Nanobody replacements at a tegument protein interface

The starting design was a nanobody modelled against a tegument protein, which it met mainly through CDR2 and CDR3.

Target sequence: MTEIEKLDAMLTELHVNHDLHRRFPEMDKDFSDKDWGWQVTVNDKNFGGNWDAICGYGSYGFKQGLLEVMGNIRDDNGVEGWLTAEQVVEIARKAGQQT

Starting nanobody: QVQLQESGGGLVQAGGSLRLSCAASGNIFSINTMGWYRQAPGKERELVASIFATGATIYADSVKGRFTISRDNAKNTVYLQMNSLKPEDTAVYYCAAQERKPGSYQIPTVETVDYWGQGTQVTVSS

A model of the two together, with the target as the first chain:
């Protein structure tokens, strides 16, 4: 399983409100040769609020199959990359406990 | 807000080279992608090249192998090295920047650009 698939499965098991999708399946044909990859979007106040995780061309950690996250699970709302699915869930769980 | 300042445009003979620069200032922490677009008279603005914060690049097919985009993160500056210039490269070149926002992915297109520079003219004579 890829890390983004592991994340989807873990969030499903935890009953977190989320969605897994291709980022832009109707991509501009000029750039259709890039693997833009997958995104998980989360909107769950009990699990870090609004955030996302990505793995695709140009994301932090893409070459290693690792995840980049952004949104309310970060204190500074910045971007963090090179994360496993387990690390992402741990970050989000801690963020949800503080709210 | 983010301000973008282009420089390096001008007149050059076909086969020549130019290097464009774009310095970003202001609230730049959310900027994920910077790049160059161009617009020739009577044509729509089009992507030339884009570079992600990770260093990943994309190029329009018409400039692959001739143009190189690079980024100096310490200076918050993006460069476009344009080699083997052709008369059809004549256009106004615009620096562009896009923010990374939660829950959205922003492929570099004209519609997704958050900030534009004022543009710099590149003219390639035959």
């Amino acid at each position: 399983m890829t890390e983004i698939e592991k994340l989807d499965a873990m969030l499903t098991e935890l009953h977190v409100n989320h969605d897994l999708h291709r980022r832009f399946p109707e991509m501009d044909k000029d750039f259709s040769d890039k693997d833009w990859g997958w995104q998980v979007t989360v909107n769950d106040k009990n699990f870090g609020g609004n955030w996302d995780a990505i793995c695709g061309y140009g994301s932090y950690g893409f070459k290693q199959g690792l995840l980049e996250v952004m949104g309310n699970i970060r204190d500074d709302n910045g971007v963090e990359g090179w994360l496993t699915a387990e690390q992402v869930v741990e970050i989000a769980r801690k963020a949800g406990q503080q709210t | 807000q983010v301000q973008l300042q282009e420089s390096g445009g001008g007149l050059v003979q076909a086969g020549g080279s130019l290097r464009l620069s774009c310095a970003a200032s202001g609230n730049i922490f959310s900027i994920n992608t910077m790049g160059w677009y161009r617009q020739a008279p009577g044509k729509e603005r089009e992507l030339v090249a884009s570079i992600f914060a990770t260093g990943a690049t994309i190029y329009a097919d018409s400039v692959k192998g001739r143009f190189t985009i690079s980024r100096d993160n310490a200076k918050n500056t993006v460069y476009l090295q344009m080699n083997s210039l052709k008369p059809e490269d004549t256009a106004v070149y615009y620096c562009a920047a896009q923010e990374r926002k939660p829950g959205s992915y922003q492929i570099p297109t004209v519609e997704t650009v958050d900030y534009w520079g004022q543009g710099t003219q590149v003219t390639v004579s035959s």

Residues are numbered sequentially along each chain, not by an antibody scheme. In CDR2, F52, T54, A56, T57 and I58 covered a largely aromatic patch formed by target F31, W36, Y57, G58 and Y60, with framework L47 alongside. In CDR3, R100 formed salt bridges with target D52 and E68, P102 rested on target M70 and G71, and Y105 and I107 lay against target R23, F24 and M27. All structures and changes in binding came from computation, not experiment. Each mutant was compared with the parent sequence, meaning the best design at that point.

A53W/Y105R was predicted to destabilize the complex. W53 packed against and hydrogen-bonded to target Y60, which alanine had only grazed. R105 reached the backbone of target R22 but gave up the tyrosine's packing on target R23 and F24. Either replacement could have been responsible.

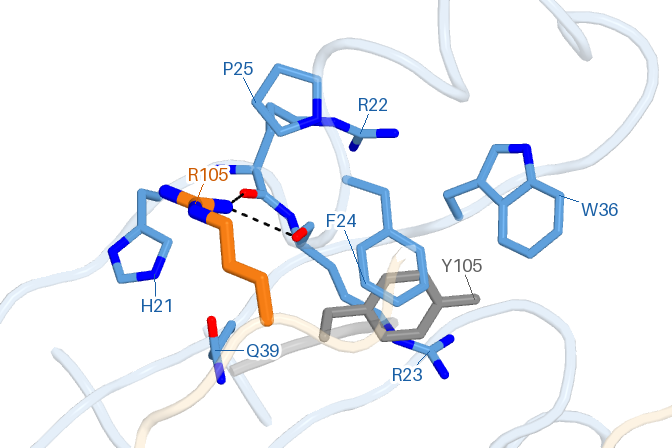
Y105R near target R22, R23 and F24, with the old side chain gray, the new one orange and target residues blue. Throughout, dashed lines are the polar contacts of just the one model drawn; the description keeps to bonds found in a majority of the models.

A53F/R100W was predicted to be severely damaging. The mutant could not be placed reliably on the target. Tryptophan cannot reproduce the arginine's salt bridges to target D52 and E68, a plausible cause, although the added bulk at binder position 53 may also have mattered.

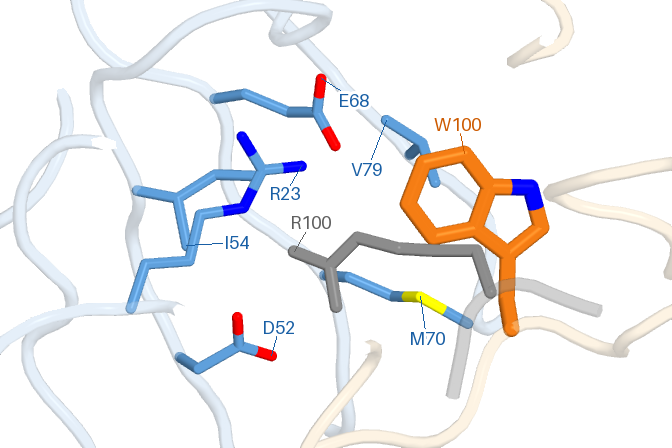
R100W beside target D52, E68 and M70.

For F52Y/Y59N/K101S/S104L, the prediction was strong destabilization, with no dependable binding geometry. Three of the replaced residues had only brushed the target, whereas F52 had sat against target W36 and G58. An added hydroxyl may have fitted poorly there, but its effect was not isolated.

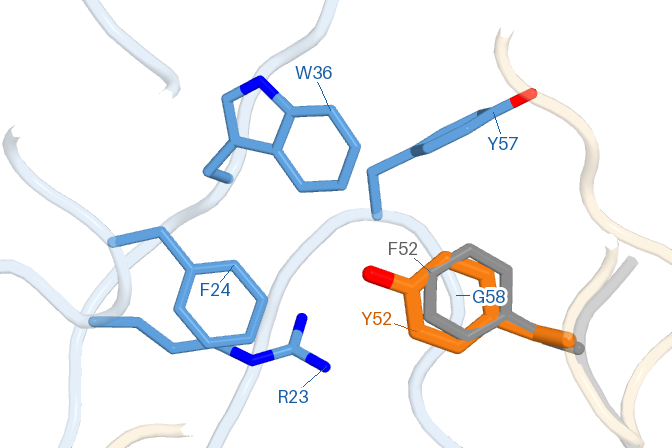
F52Y with target W36, Y57 and G58.

R100Y/Y105Q was predicted to be damaging. Y100 kept contact with target M70, reached V79 and hydrogen-bonded to Y60, but the salt bridges were gone. Q105 left target R23 and F24 for I54 and E68, while binder L47 and I58 lost target F31. Neutral hydrogen bonds may have been poor substitutes for charge pairing.

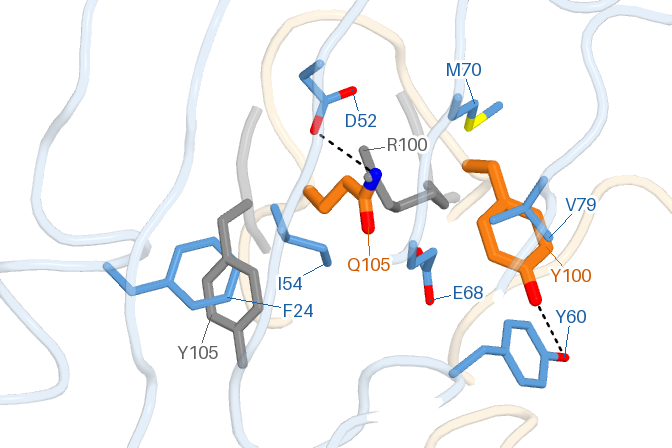
R100Y and Y105Q among target D52, I54, Y60 and E68.

F52I/A53E/R100G/P102R was predicted to destabilize the complex greatly, and its placement was uncertain. It removed the ring against target W36, the arginine paired with target D52 and E68, and the proline on target M70, so no single loss could be blamed.

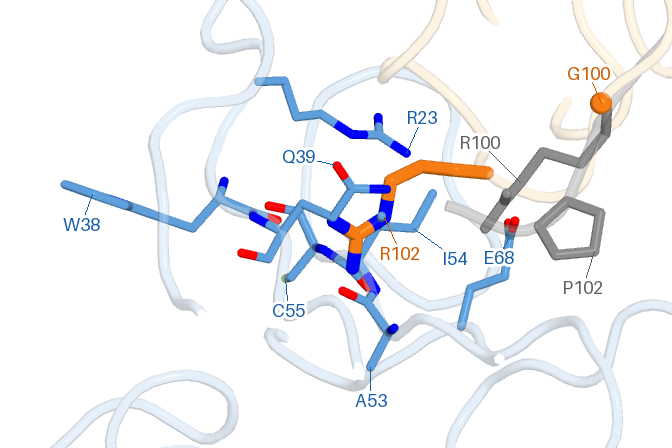
P102R and R100G laid onto the earlier design's pose, near target Q39, I54 and E68.

Severe damage was also predicted for I58E/P102N, which found no convincing orientation. I58 had lain against target F31, W36 and Y57, where a carboxylate would probably be costly to bury. P102N also put a polar, more flexible residue where proline had met target M70 and G71.

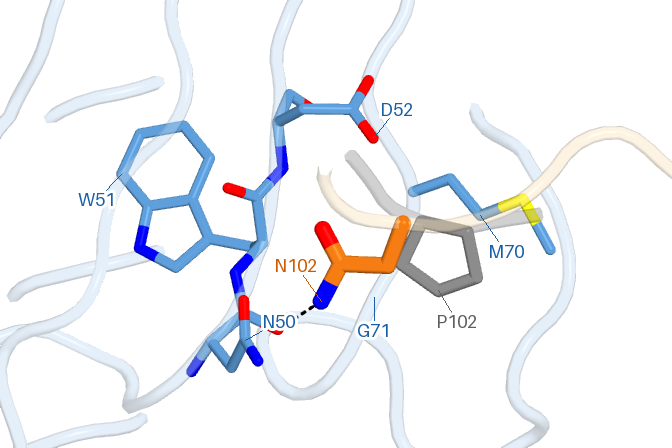
P102N near target N50, M70 and G71.

T54I/I107N was predicted to be tolerated, with essentially no change, and was not carried forward. I54 lost the threonine's hydrogen bond to the backbone of target G58 but extended its packing to target W82. N107 still lay against target F24 and M27, suggesting that this site could accept a polar side chain.

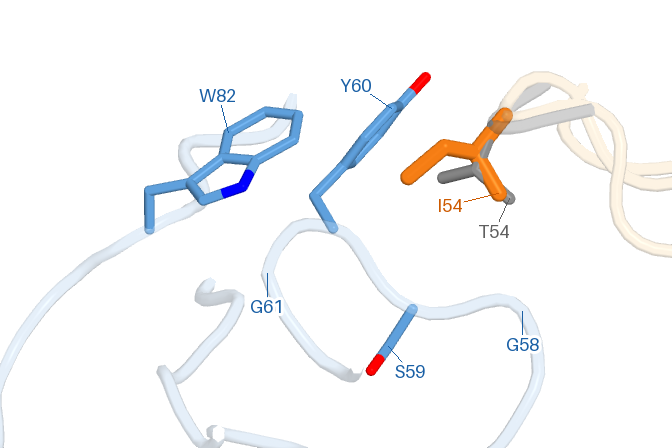
T54I beside target G58, Y60 and W82.

F52V/I58L was predicted to be highly damaging and gave no trustworthy arrangement. Both replacements stayed hydrophobic, but valine probably could not span target W36 and G58 as phenylalanine had. Leucine changed only the branching of the side chain facing target F31, W36 and Y57.

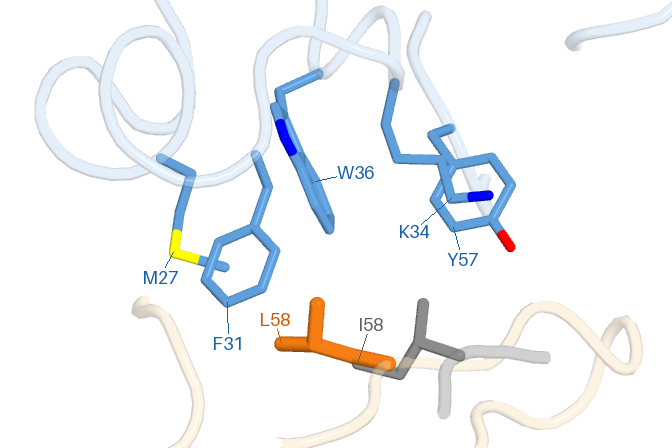
I58L with target F31, W36 and Y57.

With I58F/K101D/S104N/Y105W, the complex was predicted to be much less stable. F58 exchanged target Y57 for M27, W105 kept the tyrosine's partners, and neither D101 nor N104 made a lasting contact. Binder L47 lost target F31, and the G103 backbone lost its hydrogen bond to target D52. The larger rings, or a negative charge near the target's acidic patch, may have shifted the fit.

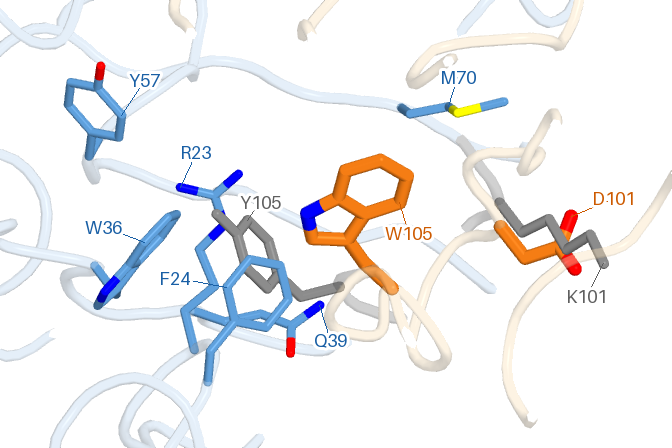
Y105W and K101D with target R23, F24 and M70.

R100S/S104A/Y105F/I107T was predicted to destabilize the complex sharply, leaving no reliable model of its contacts. Serine lacks the reach and charge to pair with target D52 and E68, making R100S the likeliest of several possible causes.

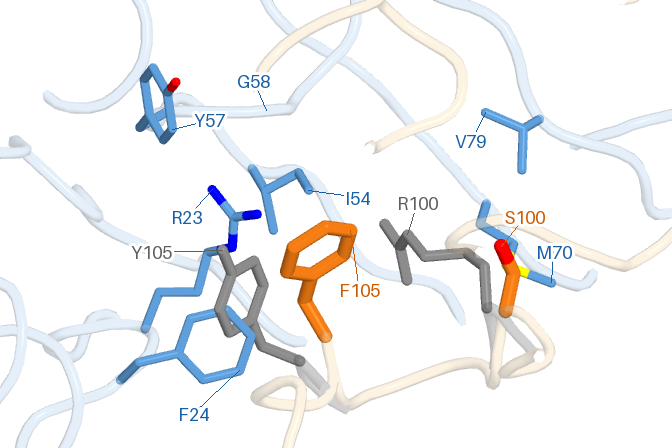
Y105F and R100S near target R23, F24 and M70.

P102I/Y105Q was predicted to be advantageous and became the parent sequence. I102 kept the proline's contacts with target M70 and G71 and added N50 and W51. Q105 retained target F24 but no longer packed against R23. The broader packing of I102 offered a reasonable explanation, although neither replacement was tested alone.

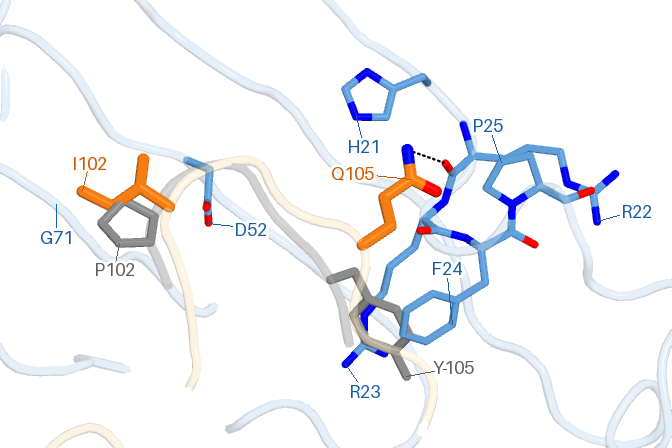
Y105Q and P102I with target R23, F24 and G71.

F52I/K101E was predicted to be very damaging, and no clear binding mode emerged. Once more the aromatic ring against target W36 was removed. K101 had only skimmed target D52 and M70, but reversing its charge could have introduced repulsion from that aspartate.

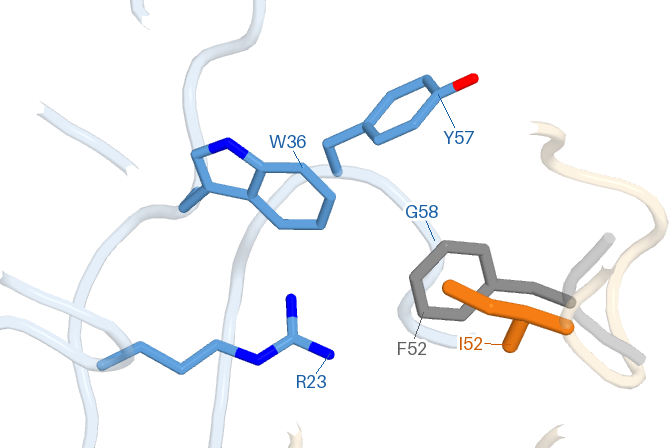
F52I beside target W36, Y57 and G58.

I31D/I58L was predicted to stabilize the complex, and both replacements were kept. In CDR1, where I31 had made no persistent contact, D31 hydrogen-bonded to target Y60 and touched V79. L58 held target F31 and W36 and added K34 and Y57 relative to the parent sequence. The gain came despite binder D61 approaching the like-charged target D30 and Q105 losing target F24. Because leucine was accommodated here, F52V became the likelier cause of the F52V/I58L result.

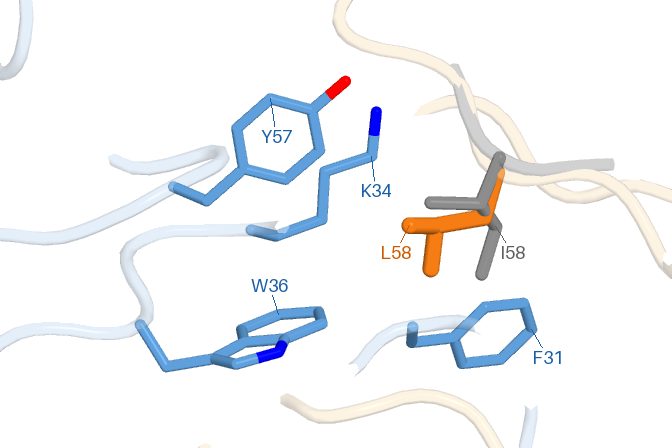
I58L among target F31, K34, W36 and Y57.

T33I/Q98V/Q106S/I107P was predicted to be advantageous, making it the new parent sequence. P107 lay against target F24, E26 and M27, whereas I107 had by then met target R23, F24, P25 and W36. S106 lost the backbone hydrogen bond that Q106 had made to target R23, but Q105 gained a bond to that arginine, and binder D61 no longer sat close to target D30. I33 and V98 made little or no contact. Proline may have steadied CDR3, though the contacts did not single out a cause.

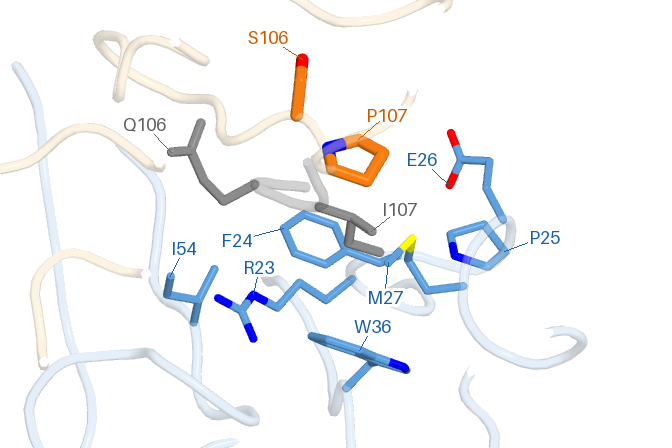
I107P and Q106S with target R23, F24, E26 and M27.

For T54Y/L58F/I102Q/S104Q, a large destabilization was predicted. Y54 reached target W82 but lost both the hydrogen bond and the packing at G58. Q102 traded packing on target N50 and N77 for a hydrogen bond to the N72 backbone, while Q104 stayed peripheral. As in the earlier mutant containing F58, the ring reached target M27 and binder L47 lost target F31, hinting that phenylalanine was too bulky there.

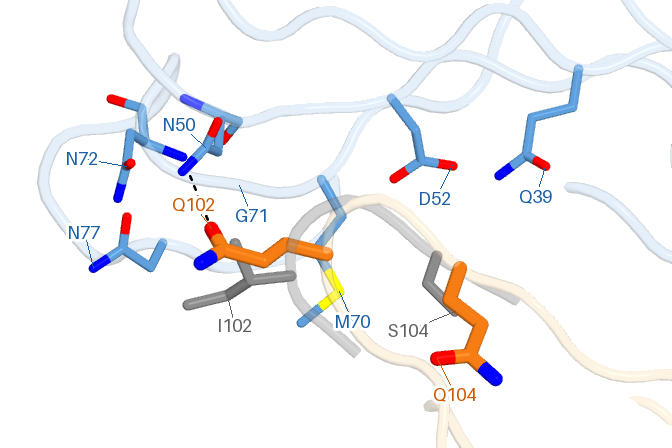
I102Q and S104Q near target Q39, N50, N72 and N77.

R100N/G103S was predicted to be severely damaging. N100 still touched target M70 but formed neither salt bridge. S103 hydrogen-bonded to the backbone of target W51, which glycine had only brushed, and binder K64 paired with target D33. These gains apparently could not offset the lost charge, or possibly the loss of glycine's backbone freedom.

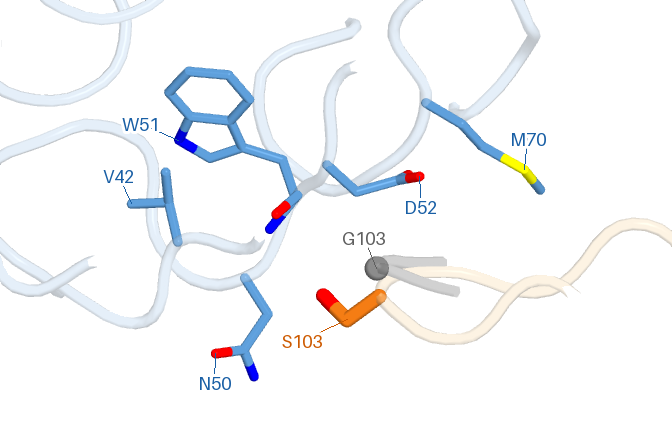
G103S beside target N50, W51 and D52.

The best design overall was I31D/T33I/I58L/Q98V/P102I/Y105Q/Q106S/I107P. It was predicted to form a far more stable complex than the starting design, and its interface was modelled with confidence.

Final sequence: QVQLQESGGGLVQAGGSLRLSCAASGNIFSDNIMGWYRQAPGKERELVASIFATGATLYADSVKGRFTISRDNAKNTVYLQMNSLKPEDTAVYYCAAVERKIGSQSPPTVETVDYWGQGTQVTVSS

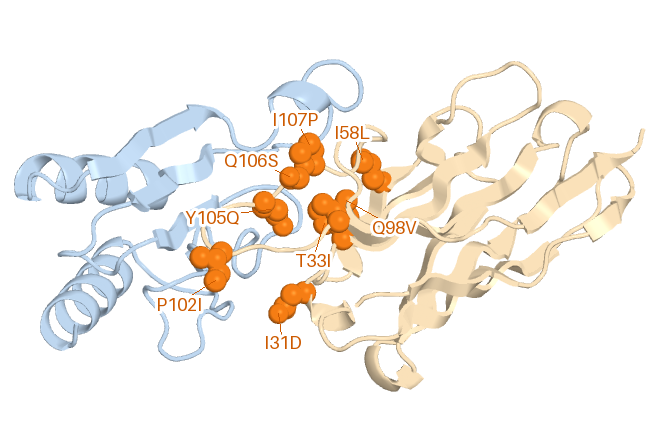
The whole final complex, with the target pale blue, the binder pale orange and side chains that differ from the start as orange spheres.

The predictions favored keeping two apparent anchors: arginine at binder position 100, paired with target D52 and E68, and phenylalanine at 52, against target W36 and G58. Every mutant that changed either fared worse, although each carried other replacements too. Around them, the preferred designs had leucine or isoleucine at 58 against target F31 and W36, isoleucine at 102 over target N50 and G71, and aspartate at 31 hydrogen-bonded to target Y60. Glutamine at 105 and proline at 107 suited the target stretch from R23 to M27, with 107 appearing fairly permissive. The predictions weighed against combinations that put a charge or an aromatic ring at binder position 58, a large ring at 53, an acid at 101 or a polar side chain at 102, and against giving up the R100 salt bridges for new hydrogen bonds.